Interviewer: The target is a bacterial Imm-5-like domain-containing protein: MAPPSPELGNSTQEQESLRAVALWAADCAEQALAIFESRHPTDTRPREAIEAGREFGRGKKRDKTLRVLSLAALKAGKDADTPSKYAAQAATLAASVAYTHTDLQTGLQGVRQARHLLGPAVYAALALETATKDDSHIAADVIQRAIETAPPEVSQLLKHMPPQPREKSRLSILFADLDSALRTDESPSE

The starting minibinder is: MKELIRRIRRSDDDEEVERLLKELRARLMKEKGYTPDEVMEFLFDEFFPGDVLEIIFKVMYGD

Here is the predicted structure of the unmutated complex.
């Protein structure tokens, strides 16, 4: 048994389809970055992950640095308070967009892969919601902005992936609401 | 430990994946002496960019 290589996790053609998505995901995750940095001002790991994801989105070849920075952002959330954990998770997922398998069109594996695309927005929404407390509109505003700024590549990819189930947890609801809105043929003008 | 990893990869049941990841974490710590950070790195390397990343978040950030 050999562990899968991150470089072999998805094809070069899949990676190219994800560049616009990675820019969008980085912008989504960045909304929560100030929460993390106000609480952890010397810890640059979430910022570095977001910027690495953005550089991939701009055309940089995917290499091991992107995966390393994604892990570093995850570690930044380990001992952090809840809003900072969510911000770190958003940053982790923004860097990991480049590794999404877009060929898993059915089943729970496909549902989980789609969450890599949706997660930066969802975890940023949770970060802001938990940091500001008592304002349920904050998460909805973040999700609405994600819907309004999504490039057409996001909708195009999601239509070939299984829909997010809408269950009772707050996390599930945010994933499902974002996914449902993005799947419509309502694209921003090109 | 290879068998446990294989079961995690094949499972379509999130509750089973969570249980198996917690078992894998416990065995890494008990049998291999891994610290929590070493467990996090192992799980990330083994299953990233895998389809269970959110469950890994739950296991790695949960006590």
């Amino acid at each position: 048994m050999a562990p899968p290589s991150p470089e072999l996790g998805n094809s070069t053609q899949e990676q190219e389809s994800l560049r616009a998505v990675a820019l969008w995901a980085a912008d989504c995750a960045e909304q929560a970055l100030a929460i993390f940095e106000s609480r952890h001002p010397t810890d640059t790991r979430p910022r570095e992950a977001i910027e690495a994801g953005r550089e991939f989105g701009r055309g940089k070849k995917r290499d091991k640095t992107l995966r390393v920075l994604s892990l570093a952002a995850l570690k930044a959330g380990k001992d952090a308070d809840t809003p900072s954990k969510y911000a770190a998770q958003a940053a982790t997922l923004a860097a990991s967009v480049a590794y999404t398998h877009t060929d898993l069109q059915t089943g729970l594996q496909g549902v989980r892969q789609a969450r890599h695309l949706l997660g930066p927005a969802v975890y940023a929404a949770l970060a802001l919601e938990t940091a500001t407390k008592d304002d349920s509109h904050i998460a909805a505003d973040v999700i609405q902005r994600a819907i309004e700024t999504a490039p057409p590549e996001v909708s195009q990819l999601l239509k070939h992936m299984p829909p997010q189930p809408r269950e009772k947890s707050r996390l599930s609801i945010l994933f499902a609401d974002l996914d449902s809105a993005l799947r419509t043929d309502e694209s921003p003008s090109e | 430990m290879k068998e446990l990893i294989r079961r995690i990869r094949r499972s379509d049941d999130d509750e089973e994946v969570e249980r198996l990841l917690k078992e894998l974490r416990a065995r890494l710590m008990k049998e291999k002496g891994y610290t929590p950070d070493e467990v996090m790195e192992f799980l990330f390397d083994e299953f990233f960019p895998g389809d269970v990343l959110e469950i890994i978040f739950k296991v790695m950030y949960g006590d």

Designer: The structures here are computer models, and every binding effect is predicted from them rather than measured.

Interviewer: The first candidate pairs F44R with F48L. Binder F44, in helix 3, rests on target S70, L71 and L74, and loop residue F48 on target S96 and Y99. Does the pair sacrifice binding strength?

Designer: Yes, predicted strength falls sharply, and no reliable pose emerges. Putting a charge against leucines while removing both aromatic rings probably undermines the packing.

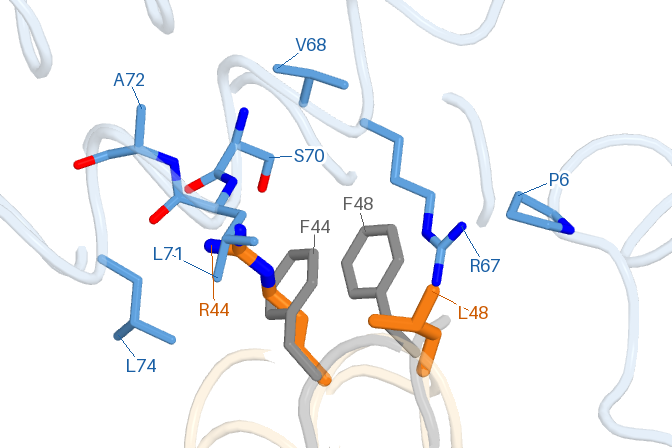
F44R and F48L overlaid on the earlier pose near R67, S70, L71 and L74, with old side chains gray, new ones orange and target residues blue. Here and below, any dashes link polar atoms that lie close in one sampled model; the discussion ignores those that don't recur across predictions.

Interviewer: Next come F44V, at that leucine patch, and D51G, in a binder loop where the aspartate forms a salt bridge with target R112. Beneficial, detrimental or neutral?

Designer: Detrimental, the prediction says, and the binder's placement becomes uncertain. Valine may be too short for the patch, and glycine loses the bridge. Either could be responsible.

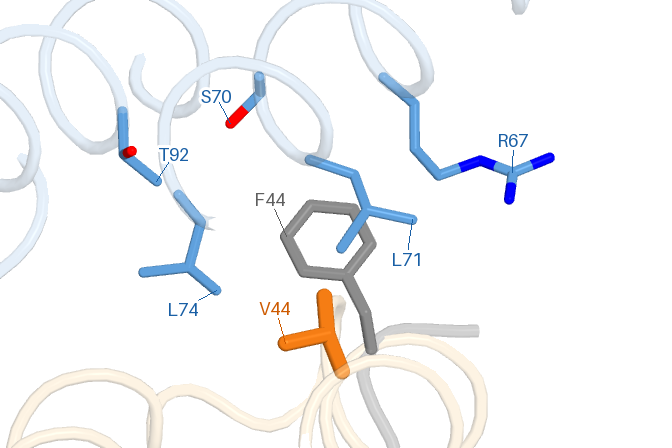
F44V beside target S70, L71 and L74.

Interviewer: Binder E46, in helix 3, has no steady contact, while L53, in helix 4, touches target L93. Do E46Q and L53W make it bind better?

Designer: No, it is expected to bind worse, with no trustworthy pose. Tryptophan may crowd the space around L93, though it isn't tested alone.

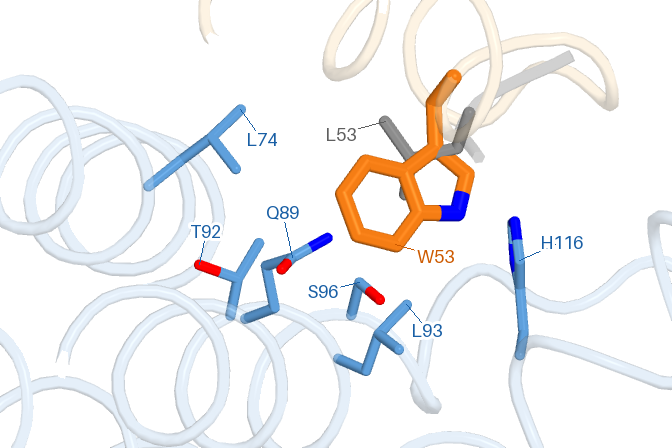
L53W near target L93, S96 and H116.

Interviewer: Binder loop residue S11 only grazes target R112. How does S11D change affinity?

Designer: It probably leaves it about unchanged, so the baseline stays. The aspartate also just grazes R112, apparently too peripheral to form a salt bridge. Elsewhere, binder D45 stops packing on target R67.

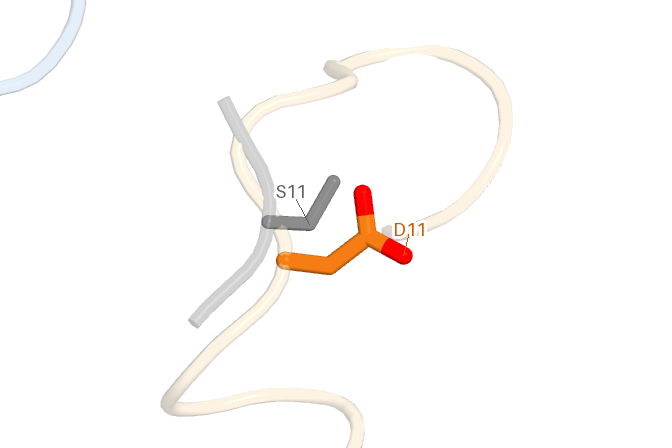
S11D, with no target residue close enough to draw.

Interviewer: Binder R9, in helix 1, brushes target Q109, and D37, in helix 3, makes no lasting contact. Do R9H and D37R reduce affinity?

Designer: Yes, predicted affinity decreases, and the model cannot settle on a pose. The original contacts don't explain why.

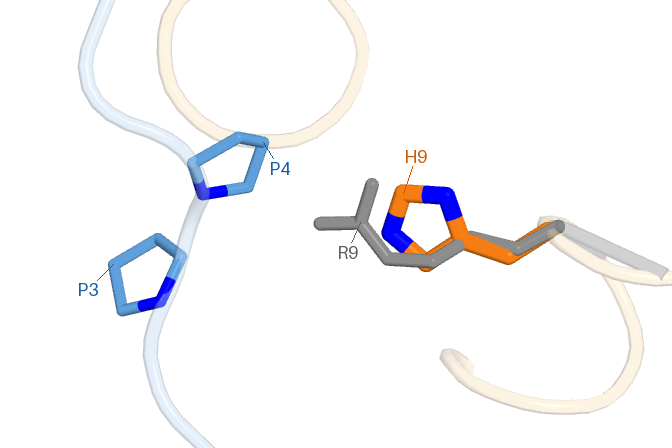
R9H overlaid on the earlier pose near target P3 and P4.

Interviewer: Now L53F, at the contact with target L93, comes with P36R, at a helix 3 position with no regular target contact. Is strength sacrificed?

Designer: Yes, computed strength drops, without a dependable pose. Like tryptophan, phenylalanine may be too bulky at 53, but losing the proline could matter too.

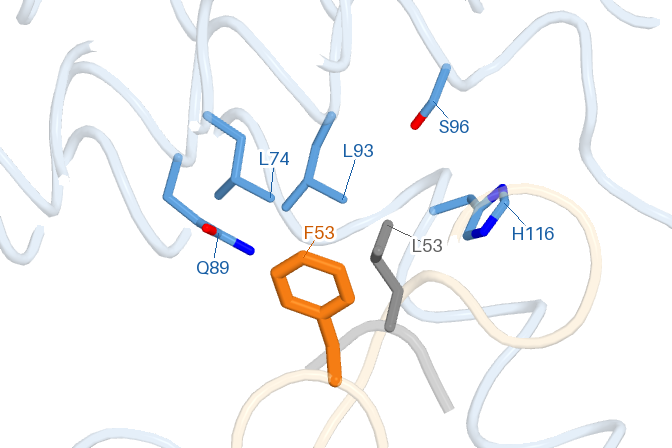
L53F near target L93, S96 and H116.

Interviewer: Binder V52, in a loop, lies against target R112, and M60, in helix 4, has no consistent partner. Which label fits V52I with M60F?

Designer: Beneficial in the model, so this becomes the baseline. I52 keeps the R112 contact, and F60 reaches target L74, K75 and K78. Binder L53 also gains target H116, and E54 gains Y123 and F175, while D45 loses its packing on R67. Added nonpolar surface plausibly helps, though the mutations' shares are unknown.

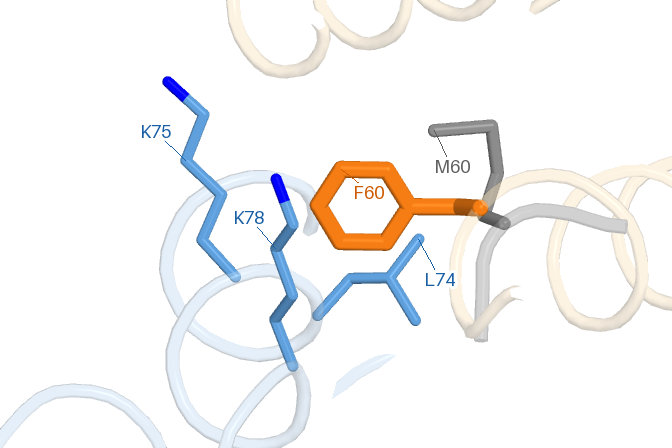
M60F beside target L74, K75 and K78.

Interviewer: Binder loop residue D12 lightly touches target L108, Q109 and R112, and I52 leans on R112. Do D12Q and I52Q improve binding?

Designer: No, modelled binding is worse. Q12 packs on L108 and Q52 still meets R112, but binder E54 trades target R115, Y123 and F175 for L171. The changes may shift helix 4 unfavorably.

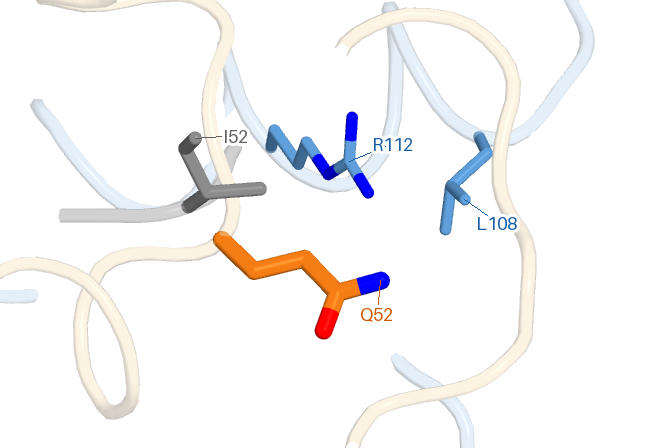
I52Q near target L108 and R112, with the old binder overlaid on the new pose.

Interviewer: Binder D14, in helix 2, packs against target L108 and forms a salt bridge with R112. What does D14N do to affinity?

Designer: It probably raises it, and joins the baseline. Asparagine keeps L108 and hydrogen-bonds to R112. Binder E54 gains a salt bridge to target R115, and L53 a backbone hydrogen bond to H116. A neutral amide may sit more comfortably beside the leucine while still engaging the arginine.

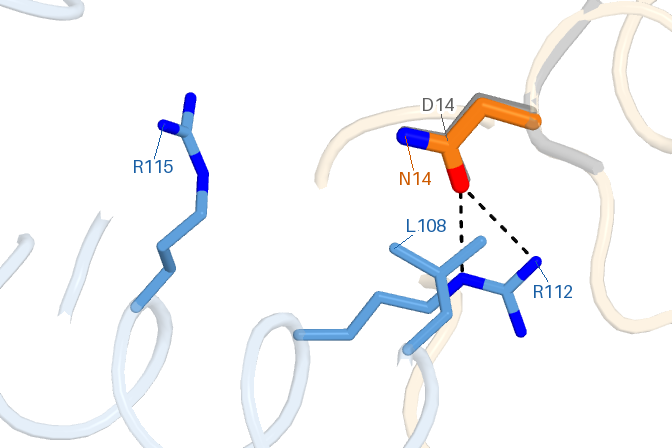
D14N beside target L108, R112 and R115.

Interviewer: Binder Y61, in helix 4, hydrogen-bonds to the backbone of target L74 and packs on L74, G77, K78, K85 and Q89. Does Y61S lower affinity?

Designer: Yes, predicted affinity plunges. Serine merely skims K85, and binder L53 loses target H116. Serine has a hydroxyl, but presumably lacks the reach and surface to replace tyrosine.

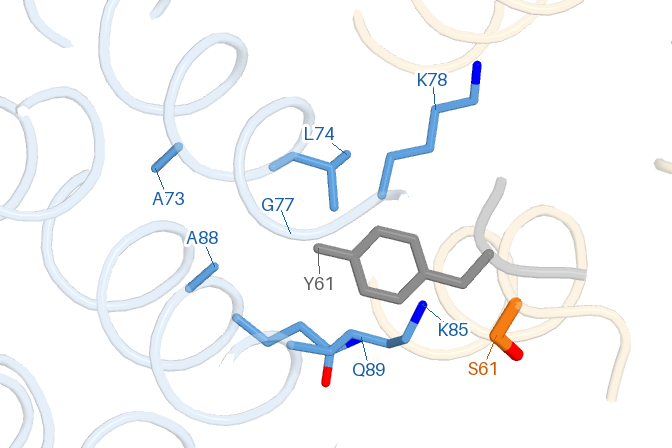
Y61S among target L74, G77, K78, K85 and Q89.

Interviewer: Binder E41, in helix 3, touches target L71 and forms a salt bridge with K75. D51 bridges to R112, touches Q109 and makes a backbone hydrogen bond with H116. Do E41P and D51E cost strength?

Designer: Yes, a great deal in the prediction, and no convincing pose remains. Proline removes a charge pair and may distort the helix, while glutamate could be too long for the loop's site.

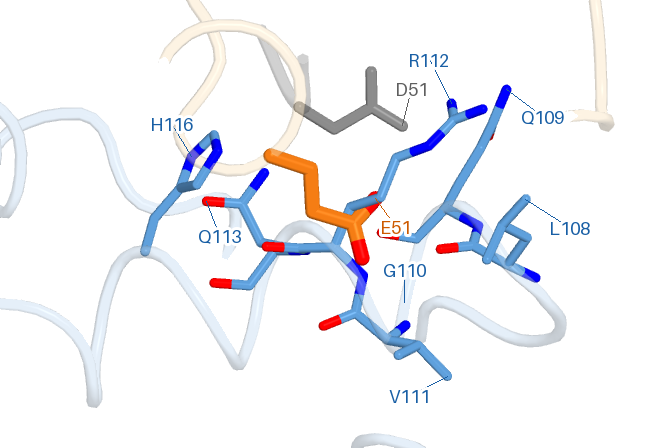
D51E overlaid on the earlier pose near target Q109, R112, Q113 and H116.

Interviewer: Another candidate changes that aspartate beside R112 through D51N, and adds V39A at a helix 3 position without steady target contact. Your label?

Designer: Beneficial, as computed, and both carry forward. A39 still has no stable partner. N51 gives up the salt bridge but hydrogen-bonds to target Q109 and its backbone, packs on R112 and Q113, and keeps the H116 bond. Binder D12 also bonds to Q109, while G50 loses a backbone bond to Q113. Asparagine's ability to donate hydrogen bonds may explain the gain, though V39A could contribute.

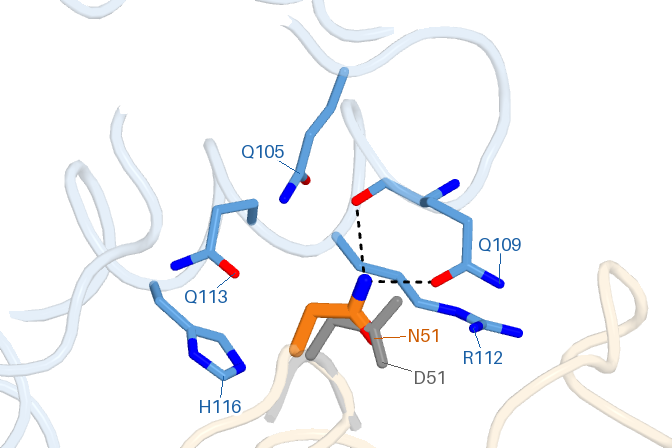
D51N among target Q109, R112, Q113 and H116.

Interviewer: Binder R10, in helix 1, barely reaches target Q109. F60 rests on L74 and makes a backbone hydrogen bond with K78. Do R10F and F60Y help binding?

Designer: Yes, predicted binding goes up, giving a new baseline. F10 packs on target A2, and Y60 covers L74, K75 and K78 while keeping the backbone bond. Tyrosine may suit this mix of leucine and lysines, but either mutation could supply the gain.

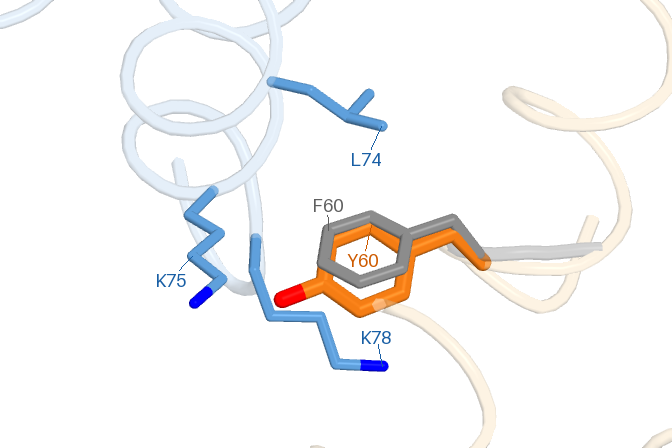
F60Y beside target L74, K75 and K78.

Interviewer: Binder L53 now contacts target L93 and H116. Its helix 4 neighbor E54 packs on R115, Y123 and F175, with a salt bridge to R115 and a hydrogen bond to Y123. How do L53F and E54D affect affinity?

Designer: They probably lower it greatly. D54 keeps both polar links but loses its packing. F53 adds target S96, yet both it and binder N51 lose their backbone bonds to H116. I infer that side-chain size matters here, since preserving charge isn't enough.

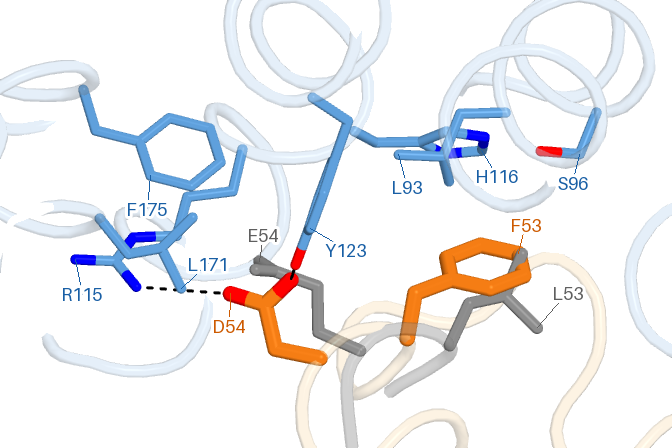
L53F and E54D near target L93, R115, H116, Y123 and F175.

Interviewer: Take E54Q, at that R115 bridge, with F57Q. Binder F57, also in helix 4, nestles against target L74, Q89, T92, L93 and Y123. Does affinity decline?

Designer: Yes, steeply in the model. Q54 keeps its packing and the Y123 bond but loses the salt bridge, and Q57 retains only L74 and Q89. Both the missing charge and the missing ring are plausible causes.

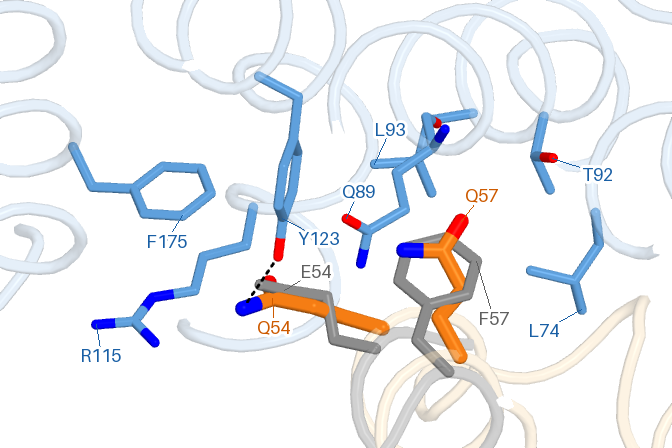
E54Q and F57Q near target L74, Q89, L93, R115 and Y123.

Interviewer: Does Y61M give up strength, replacing the tyrosine that bonds to target L74's backbone and packs around G77 and K85?

Designer: Yes, predicted strength is lower, though less drastically than with serine. Methionine holds G77 and K78 but loses L74, K85 and Q89, and binder F57 slips off target Y123. A flexible nonpolar chain seems only a partial substitute for the ring and hydroxyl.

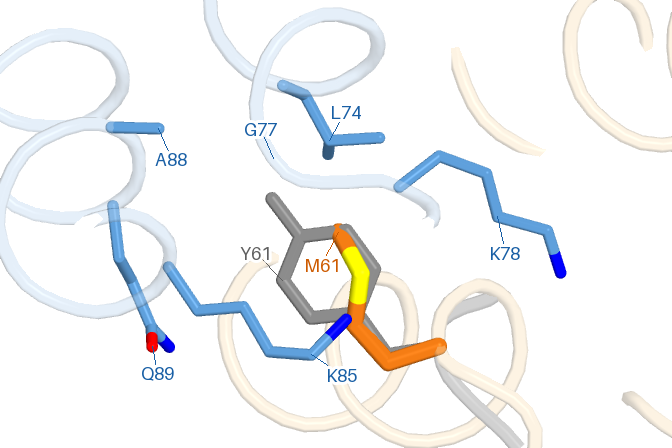
Y61M near target L74, G77, K78 and K85.

Interviewer: Binder F48 lies across target R67, S70, S96 and Y99, and E54 pairs with R115. How would you label F48N with E54R?

Designer: Strongly detrimental by prediction, with no credible pose. Arginine at 54 would face another positive charge, and asparagine offers much less packing surface at 48. Their effects can't be separated.

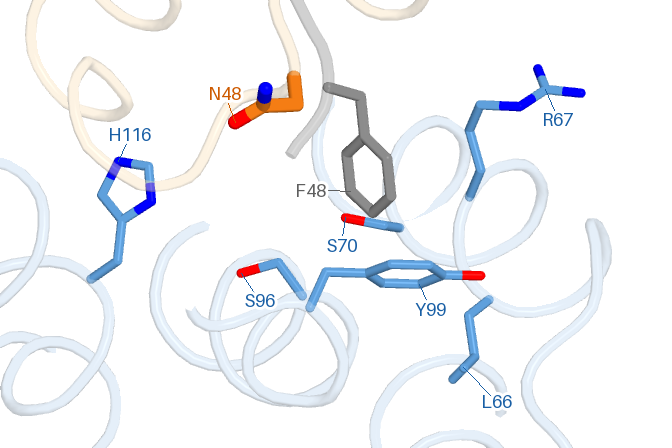
F48N overlaid on the earlier pose near target R67, S70, S96 and Y99.

Interviewer: Binder F44 sits against target R67, S70, L71 and L74. Does F44I strengthen binding?

Designer: No, computed binding is far worse. Isoleucine touches only L71, and binder E41 stops packing on target K75. Being hydrophobic is apparently insufficient: the broad ring seems necessary to span this patch, which also fits the valine and arginine candidates.

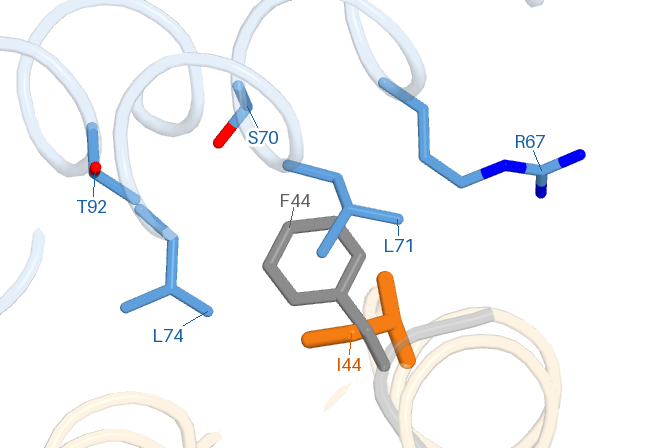
F44I beside target R67, S70, L71 and L74.

Interviewer: Which design comes out best overall?

Designer: The baseline carrying R10F, D14N, V39A, D51N, V52I and M60Y. It has a confidently modelled interface and is predicted to bind far better than the start: MKELIRRIRFSDDNEEVERLLKELRARLMKEKGYTPDEAMEFLFDEFFPGNILEIIFKVYYGD

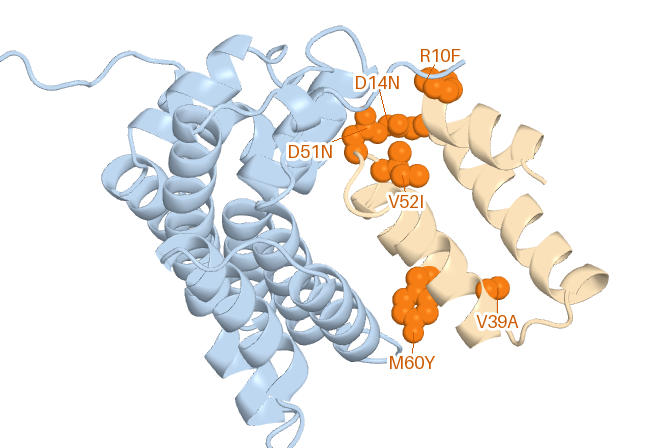
The final complex, with the target pale blue, the binder pale orange and side chains that differ from the start as orange spheres.

Interviewer: What does this target want from a binder?

Designer: The predictions favor aromatic rings around target L71 and L74. Single mutations give the clearest support for binder F44 and Y61. Evidence from paired mutations also favors keeping F48 against target Y99 and F57 against L93, and placing tyrosine at 60 beside K75 and K78.

Near target R112, they favor asparagine over aspartate at binder position 14 and, less certainly, at 51, with isoleucine at 52. Charge still appears useful where binder E54 meets target R115, and the model retains salt bridges from E41 to K75 and D45 to R67.

They argue against replacing the rings at 44 and 61 with smaller side chains. More tentatively, avoid bulky aromatics in place of L53, proline at 41, and shortening, neutralizing or reversing the charge of E54.